Stepwise changes to a nanobody against an Anthemideae protein kinase-like domain-containing protein

The target was a protein kinase-like domain-containing protein from Anthemideae.

Target sequence, possibly a single domain: MSLTWVRRLEISVGVAHALSFIHYDEPRDFSVIHRNIYSDIVYLNDEWEPKLSGFRRSMKIKASERHHSFDDGACPYTPGYVDSTLMETNTVNHKSDMYSFGIVLFEVLCGRESVIDSDSNKYLAPLAVTHYKEKTLNEIIDWDLWSQMDSQSFNIFAETAYACLNEERSKRPNIDEIVPRLEKALELQLEHQNALYYMS

Starting nanobody, numbered sequentially along the chain: QVQLVESGGGLVQAGGSLRLSCGASGTISDFNGLGWYRQASGKQRELVASILFDGFTFYADSVKGRFTISRDNAKNTVYLQMNSLKPEDTAVYYCKAVYIRRGKAYNYWGQGTQVTVSS

Co-folded model of the target and the binder:
Amino acid sequence: MSLTWVRRLEISVGVAHALSFIHYDEPRDFSVIHRNIYSDIVYLNDEWEPKLSGFRRSMKIKASERHHSFDDGACPYTPGYVDSTLMETNTVNHKSDMYSFGIVLFEVLCGRESVIDSDSNKYLAPLAVTHYKEKTLNEIIDWDLWSQMDSQSFNIFAETAYACLNEERSKRPNIDEIVPRLEKALELQLEHQNALYYMS
Amino acid sequence: QVQLVESGGGLVQAGGSLRLSCGASGTISDFNGLGWYRQASGKQRELVASILFDGFTFYADSVKGRFTISRDNAKNTVYLQMNSLKPEDTAVYYCKAVYIRRGKAYNYWGQGTQVTVSS
Repeated sequence: MSLTWVRRLEISVGVAHALSFIHYDEPRDFSVIHRNIYSDIVYLNDEWEPKLSGFRRSMKIKASERHHSFDDGACPYTPGYVDSTLMETNTVNHKSDMYSFGIVLFEVLCGRESVIDSDSNKYLAPLAVTHYKEKTLNEIIDWDLWSQMDSQSFNIFAETAYACLNEERSKRPNIDEIVPRLEKALELQLEHQNALYYMS
Repeated sequence: QVQLVESGGGLVQAGGSLRLSCGASGTISDFNGLGWYRQASGKQRELVASILFDGFTFYADSVKGRFTISRDNAKNTVYLQMNSLKPEDTAVYYCKAVYIRRGKAYNYWGQGTQVTVSS
């Protein structure tokens, strides 16, 4: 789908708000870990407004314990969206959702699904991480999309997505930290497009 | 602009039932989440129940098994069925709706309806 950078930012911010609602919405005594975030559970209506779904595997936890790890049980996971800690320890916390969200952000940025069985780069995560570290993400972004991006908007978005993929859960940002970062990326892109209008 | 109006509160004996309604001026199927909150005198407002876009529901432990949240998209209304009421359920009950559009989250609150449970 050939969505504009502004629209992709709006979708990303919208999903971030939905996650913030389930992780940190106050006032309440509990928090929710989604446990199954991937692109197919993000529904887009006719106005391209994102709706988070797929809560059948969600876990309710005490808000005061949101930093604790919890036994995931024998719940199936979606390949390409879960971190190694889940696969090694069978535990989850809200930072598990942050990893999965980071994968979705890179899918939004790169315009491909996380897992493509027939591709020599089957998994998006290692591909995107490598390109981020080498400052070559533009090589896996459609040129038309890349040409739209304000550099500061892109940098904040890419840095945010990368931070979510930290192998150490404790080093990943909380969703409440992510929301303002993505909102800033959107704001900068809107200002960029307004400036281009006046220069033309 | 979305307006939410609660109704159905009142005085009820312990063990009784009430059904709260929340009518919305906006289409409720477009909201990202809908919920009921309550605030007892001198306490912080707390979440009681929520219903998400796909119909999935969450409940506070204090009401689980006794309260049921539901919605009727045709009537543009959210309900809270409250059974086996206890004096501890006495509070002002508020409806909340969350709408996400163009990268912004909008939170709409109703004015509240009083529920009083006598022993």

All structures and binding outcomes described here were computational predictions, and none was measured.

Trial 1, D30W/F53S, was predicted to bind far more weakly than the starting design, which remained the incumbent. The backbone of CDR1 Asp30 had hydrogen-bonded to target Lys51, and CDR2 Phe53 had rested against target Tyr43 and Lys51. The variant could not be placed reliably, so either the added bulk or the lost ring could have been responsible.

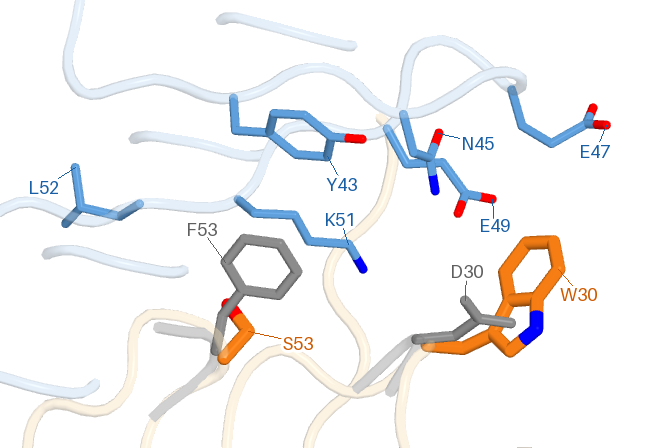
D30W/F53S overlaid on the earlier pose, with old side chains gray, new ones orange and target residues, including Tyr43, Asn45 and Lys51, blue. Dashes in these pictures mark polar contacts in a single prediction; only those that persist from model to model count as bonds in the text.

In trial 2, D30Q was predicted to bind more tightly and became the incumbent. Binder Gln30 kept the backbone bond to target Lys51 and added a hydrogen bond to target Asn45, plausibly through its longer reach. This apparently outweighed the loss of a bond between binder Asn32 and target Lys51.

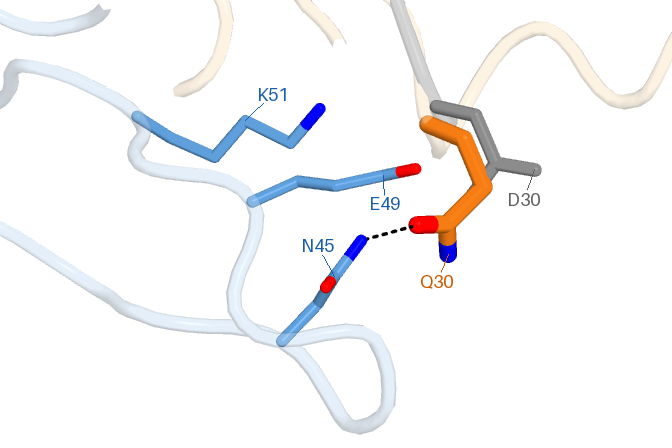
D30Q beside target Asn45, Glu49 and Lys51.

Trial 3 introduced F53Y, and predicted binding became far weaker. No dependable pose emerged, although only a hydroxyl had been added. The site by target Tyr43 and Lys51 may lack the room or a bonding partner for that polar group.

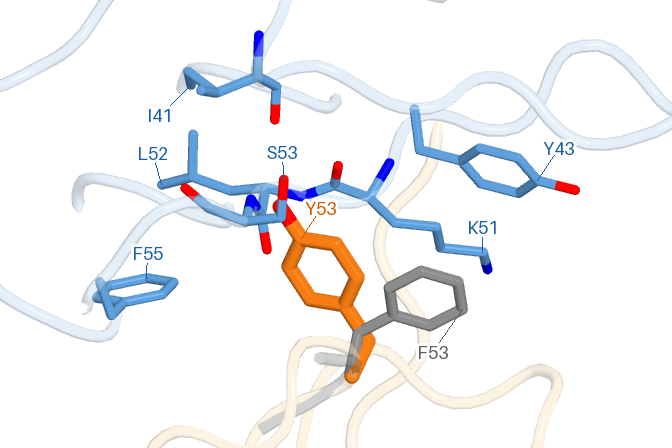
F53Y on the earlier pose, near target Tyr43, Lys51 and Ser53.

The F56S/Y99R variant of trial 4 was predicted to bind far more weakly. CDR2 Phe56 had lain against target Phe55, while CDR3 Tyr99 had packed against and hydrogen-bonded to target Glu49. Arginine might have complemented that acid, but two aromatic rings were removed together, and the uncertain model could not separate their effects.

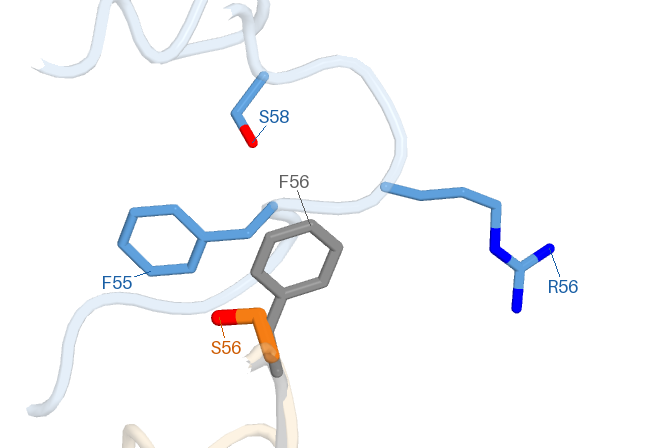
F56S on the earlier pose, near target Phe55, Arg56 and Ser58.

Trial 5 combined F53Y/F56S, giving far weaker predicted binding and no reliable placement. F53Y alone had done the same, so this revealed little about the contact between binder Phe56 and target Phe55.

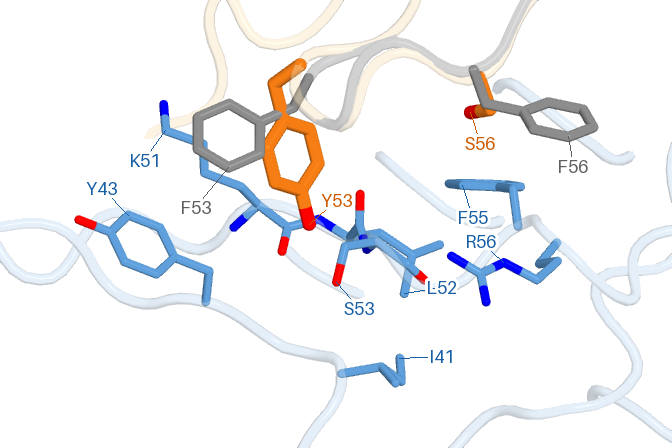
F53Y/F56S superimposed on the earlier pose, with target Tyr43, Lys51 and Phe55.

With F53L/Y99W in trial 6, the nanobody was expected to bind far more weakly. Leucine offered no flat ring to target Tyr43 and Lys51, and tryptophan lacked the tyrosine hydroxyl suited to target Glu49. Either could have mattered, but the new contacts were undetermined.

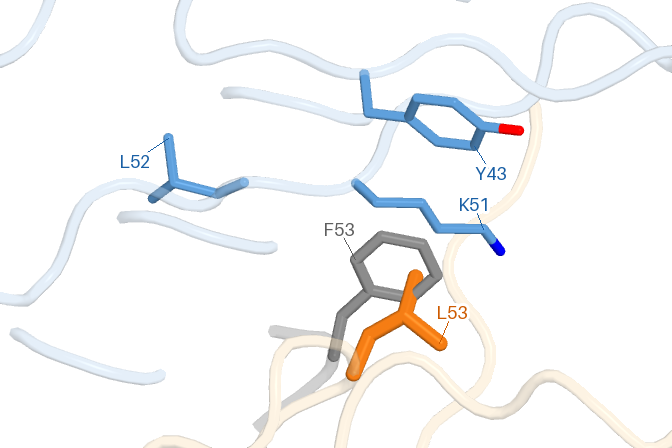
F53L on the earlier pose, beside target Tyr43, Lys51 and Leu52.

Trial 7, F53L/R101Q, was predicted to bind far more weakly, with no trustworthy pose. Besides replacing binder Phe53, it removed the charge through which CDR3 Arg101 had formed a salt bridge with target Glu49. Every replacement of Phe53 had fared poorly, although only tyrosine was tested alone.

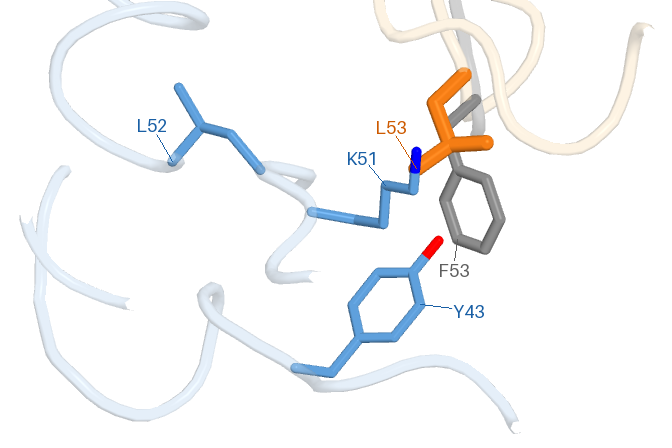
F53L with target Tyr43, Lys51 and Leu52.

In trial 8, Y59L/R102S weakened predicted binding. CDR2 position 59 kept its backbone bond to target Lys60, and binder Asn32 regained its bond to target Lys51. CDR3 Arg102 had packed against target Glu10, which serine scarcely reached. That packing may have been worth more than relief from the like charge of target Arg7, though a cost from Y59L could not be excluded.

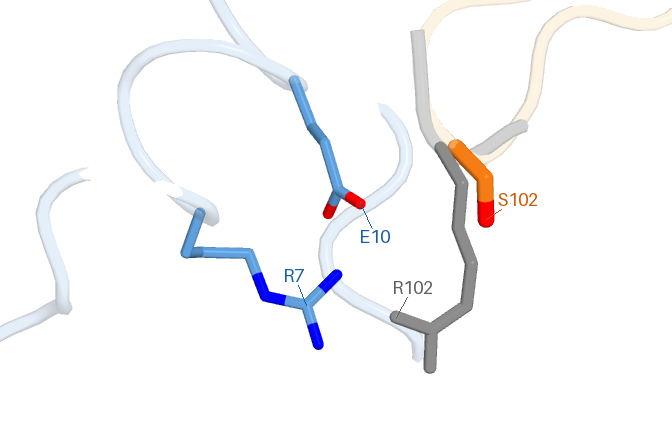
R102S near target Arg7 and Glu10.

Trial 9 made D54V/R102H, which was predicted to bind far more weakly. CDR2 Asp54 had touched target Ser53 and hydrogen-bonded to the backbone of target Gly54, a bond that a valine side chain cannot make. Histidine also shortened the side chain facing target Glu10. Without a credible pose, the cause remained open.

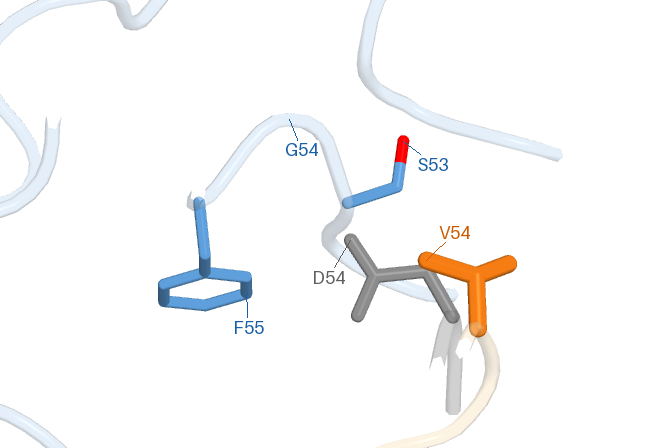
D54V laid over the earlier pose, by target Ser53, Gly54 and Phe55.

Y59D/R101H, in trial 10, was predicted to bind more tightly, and both changes were carried forward. Binder Asp59 retained the backbone bond to target Lys60 and added a salt bridge to it. Binder His101 stayed against target Glu49, with a hydrogen bond replacing the salt bridge. Elsewhere, binder Ser50 met target Phe21, and binder Tyr37 left target Pro27. The new charge pair was a plausible contributor, but neither change was isolated.

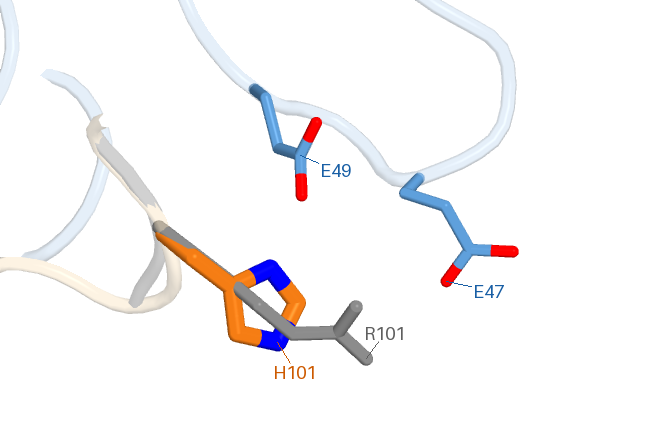
R101H beside target Glu47 and Glu49.

Trial 11 tested D54L/I100S, and the modelled binding was weaker. Binder Leu54 lost the bond to target Gly54 and only grazed target Ser53. CDR3 Ile100 had covered Gly14, His17 and Ala18 on a target helix, whereas serine reached only His17, albeit with a hydrogen bond. Either loss may have outweighed that bond and the restored contact of binder Tyr37 with target Pro27.

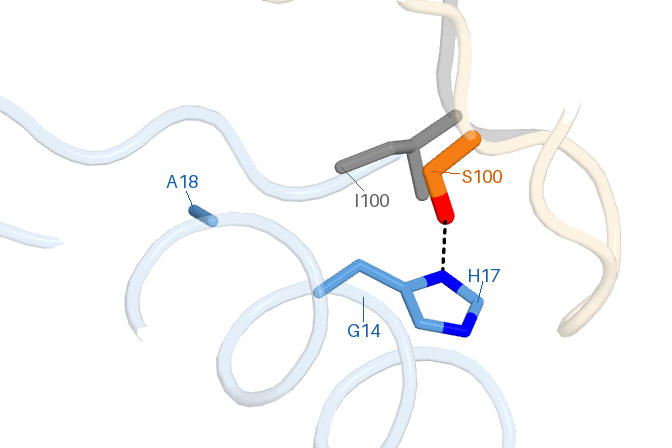
I100S against target Gly14, His17 and Ala18.

In trial 12, G33A/F56Y/A105M was predicted to bind more tightly and replaced the incumbent. CDR1 Ala33 reached target Phe21, where glycine had made no steady contact, while binder Ser50 lost touch with that ring. Binder Tyr56 preserved the packing against target Phe55 and added a hydrogen bond to target Ser58. CDR3 Met105 contacted target His17, as alanine had. Extending side chains while keeping their existing contacts may have helped, but the individual shares were unknown.

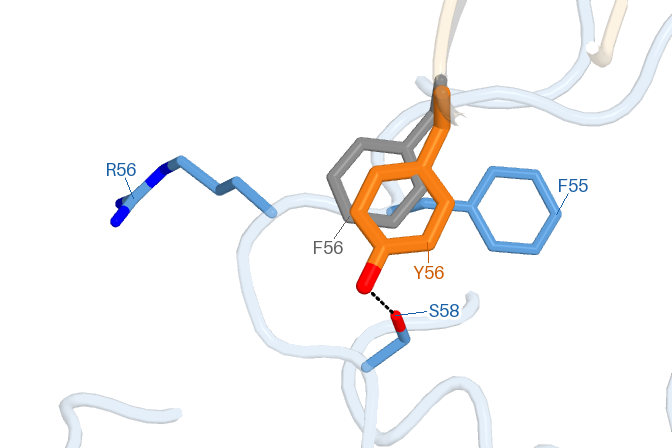
F56Y with target Phe55, Arg56 and Ser58.

Trial 13, Y56E/F58K/R102E, gave far weaker predicted binding and no settled pose. Binder Tyr56 had contacted target Phe55 and Ser58, and CDR2 Phe58 had lain against target Phe30, Val32 and Phe55. Placing charges on this largely hydrophobic surface probably cost more than any attraction between binder Glu102 and target Arg7 could repay, especially with target Glu10 nearby.

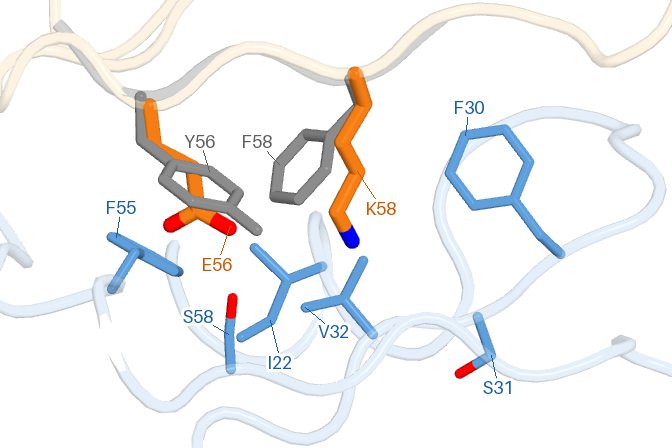
Y56E/F58K on the earlier pose, among target Phe30, Val32, Phe55 and Ser58.

The single change N32M in trial 14 was predicted to bind far more weakly. CDR1 Asn32 had hydrogen-bonded to the backbone of target Pro50. Methionine instead touched target Ala18 and Phe21, and binder Gln30 lost its bond to target Asn45. Although binder Tyr37 regained contacts with target Asp25 and Pro27, the polar anchoring of CDR1 appeared to matter more.

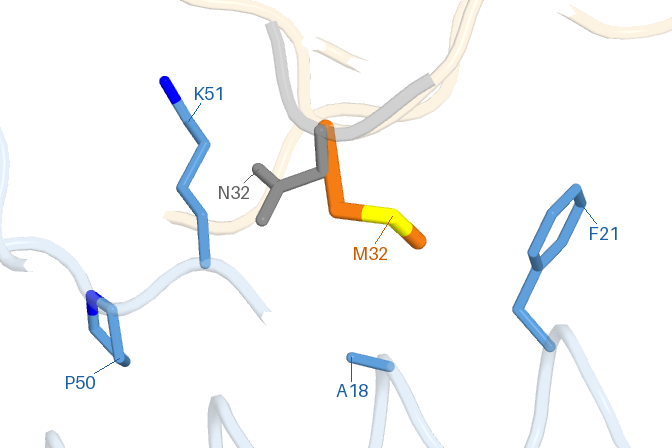
N32M among target Ala18, Phe21, Pro50 and Lys51.

Trial 15 introduced F31L/K96R, which was predicted to bind far more tightly and was retained. CDR1 position 31 made no steady target contact before or after. CDR3 Lys96 had formed salt bridges with target Asp25 and Glu26, whereas arginine paired only with Asp25. In the framework, Tyr37 recovered its hydrogen bond to target Asp25 and its packing against target Pro27, and Leu47 regained a backbone bond to that proline. Binder Phe58 lost contact with target Phe55. Better seating of the target's Asp25 to Pro27 loop may have contributed, but the contacts did not fully explain so large a gain.

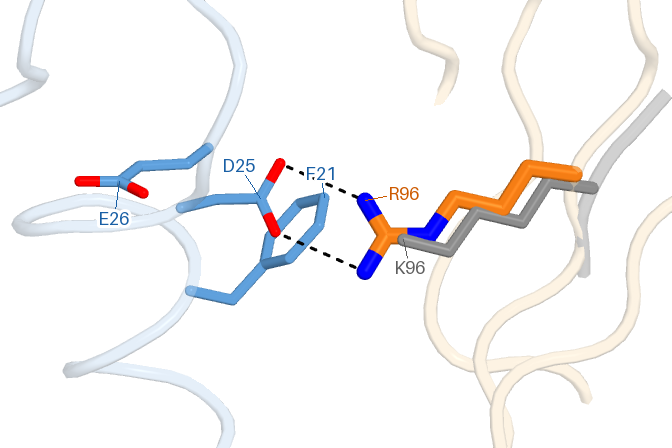
K96R near target Phe21, Asp25 and Glu26.

The best design overall came from trial 15. It carried D30Q/F31L/G33A/F56Y/Y59D/K96R/R101H/A105M and was predicted, with a confidently modelled interface, to bind far more tightly than the starting nanobody.

Final sequence: QVQLVESGGGLVQAGGSLRLSCGASGTISQLNALGWYRQASGKQRELVASILFDGYTFDADSVKGRFTISRDNAKNTVYLQMNSLKPEDTAVYYCRAVYIHRGKMYNYWGQGTQVTVSS

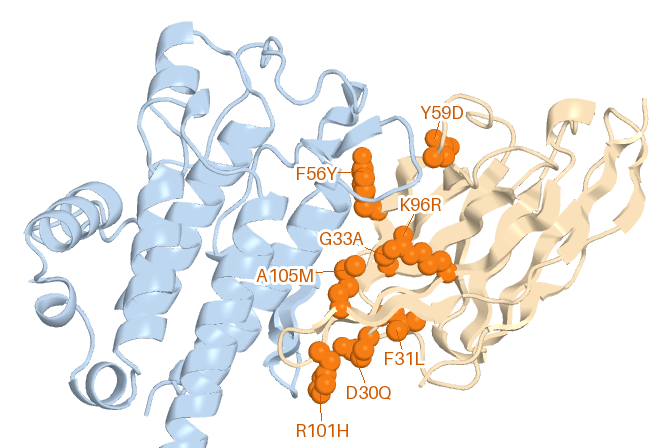
The whole final complex, with the target pale blue, the binder pale orange and side chains that differ from the start as orange spheres.

Taken together, the predictions favored amide side chains at binder positions 30 and 32, bonding to target Asn45 and the Pro50 backbone, and phenylalanine at 53, against target Tyr43 and Lys51. Single changes supported these preferences. More tentatively, combined changes favored aromatic residues at binder 56 and 58 for the surface around target Phe55 and Phe30, alanine at 33 for target Phe21, and hydrophobic residues at 100 and 105 near target His17. The favored polar contacts were binder Asp54 with the target backbone, binder Asp59 with target Lys60 (only a backbone bond in the final model), binder Tyr99 and His101 with target Glu49, and binder Arg96, introduced with Leu31, with target Asp25. The predictions argued against adding a hydroxyl at binder 53, trading the hydrogen bond at 32 for hydrophobic bulk, and combinations that put charges at 56 and 58 or shortened 100 or 102.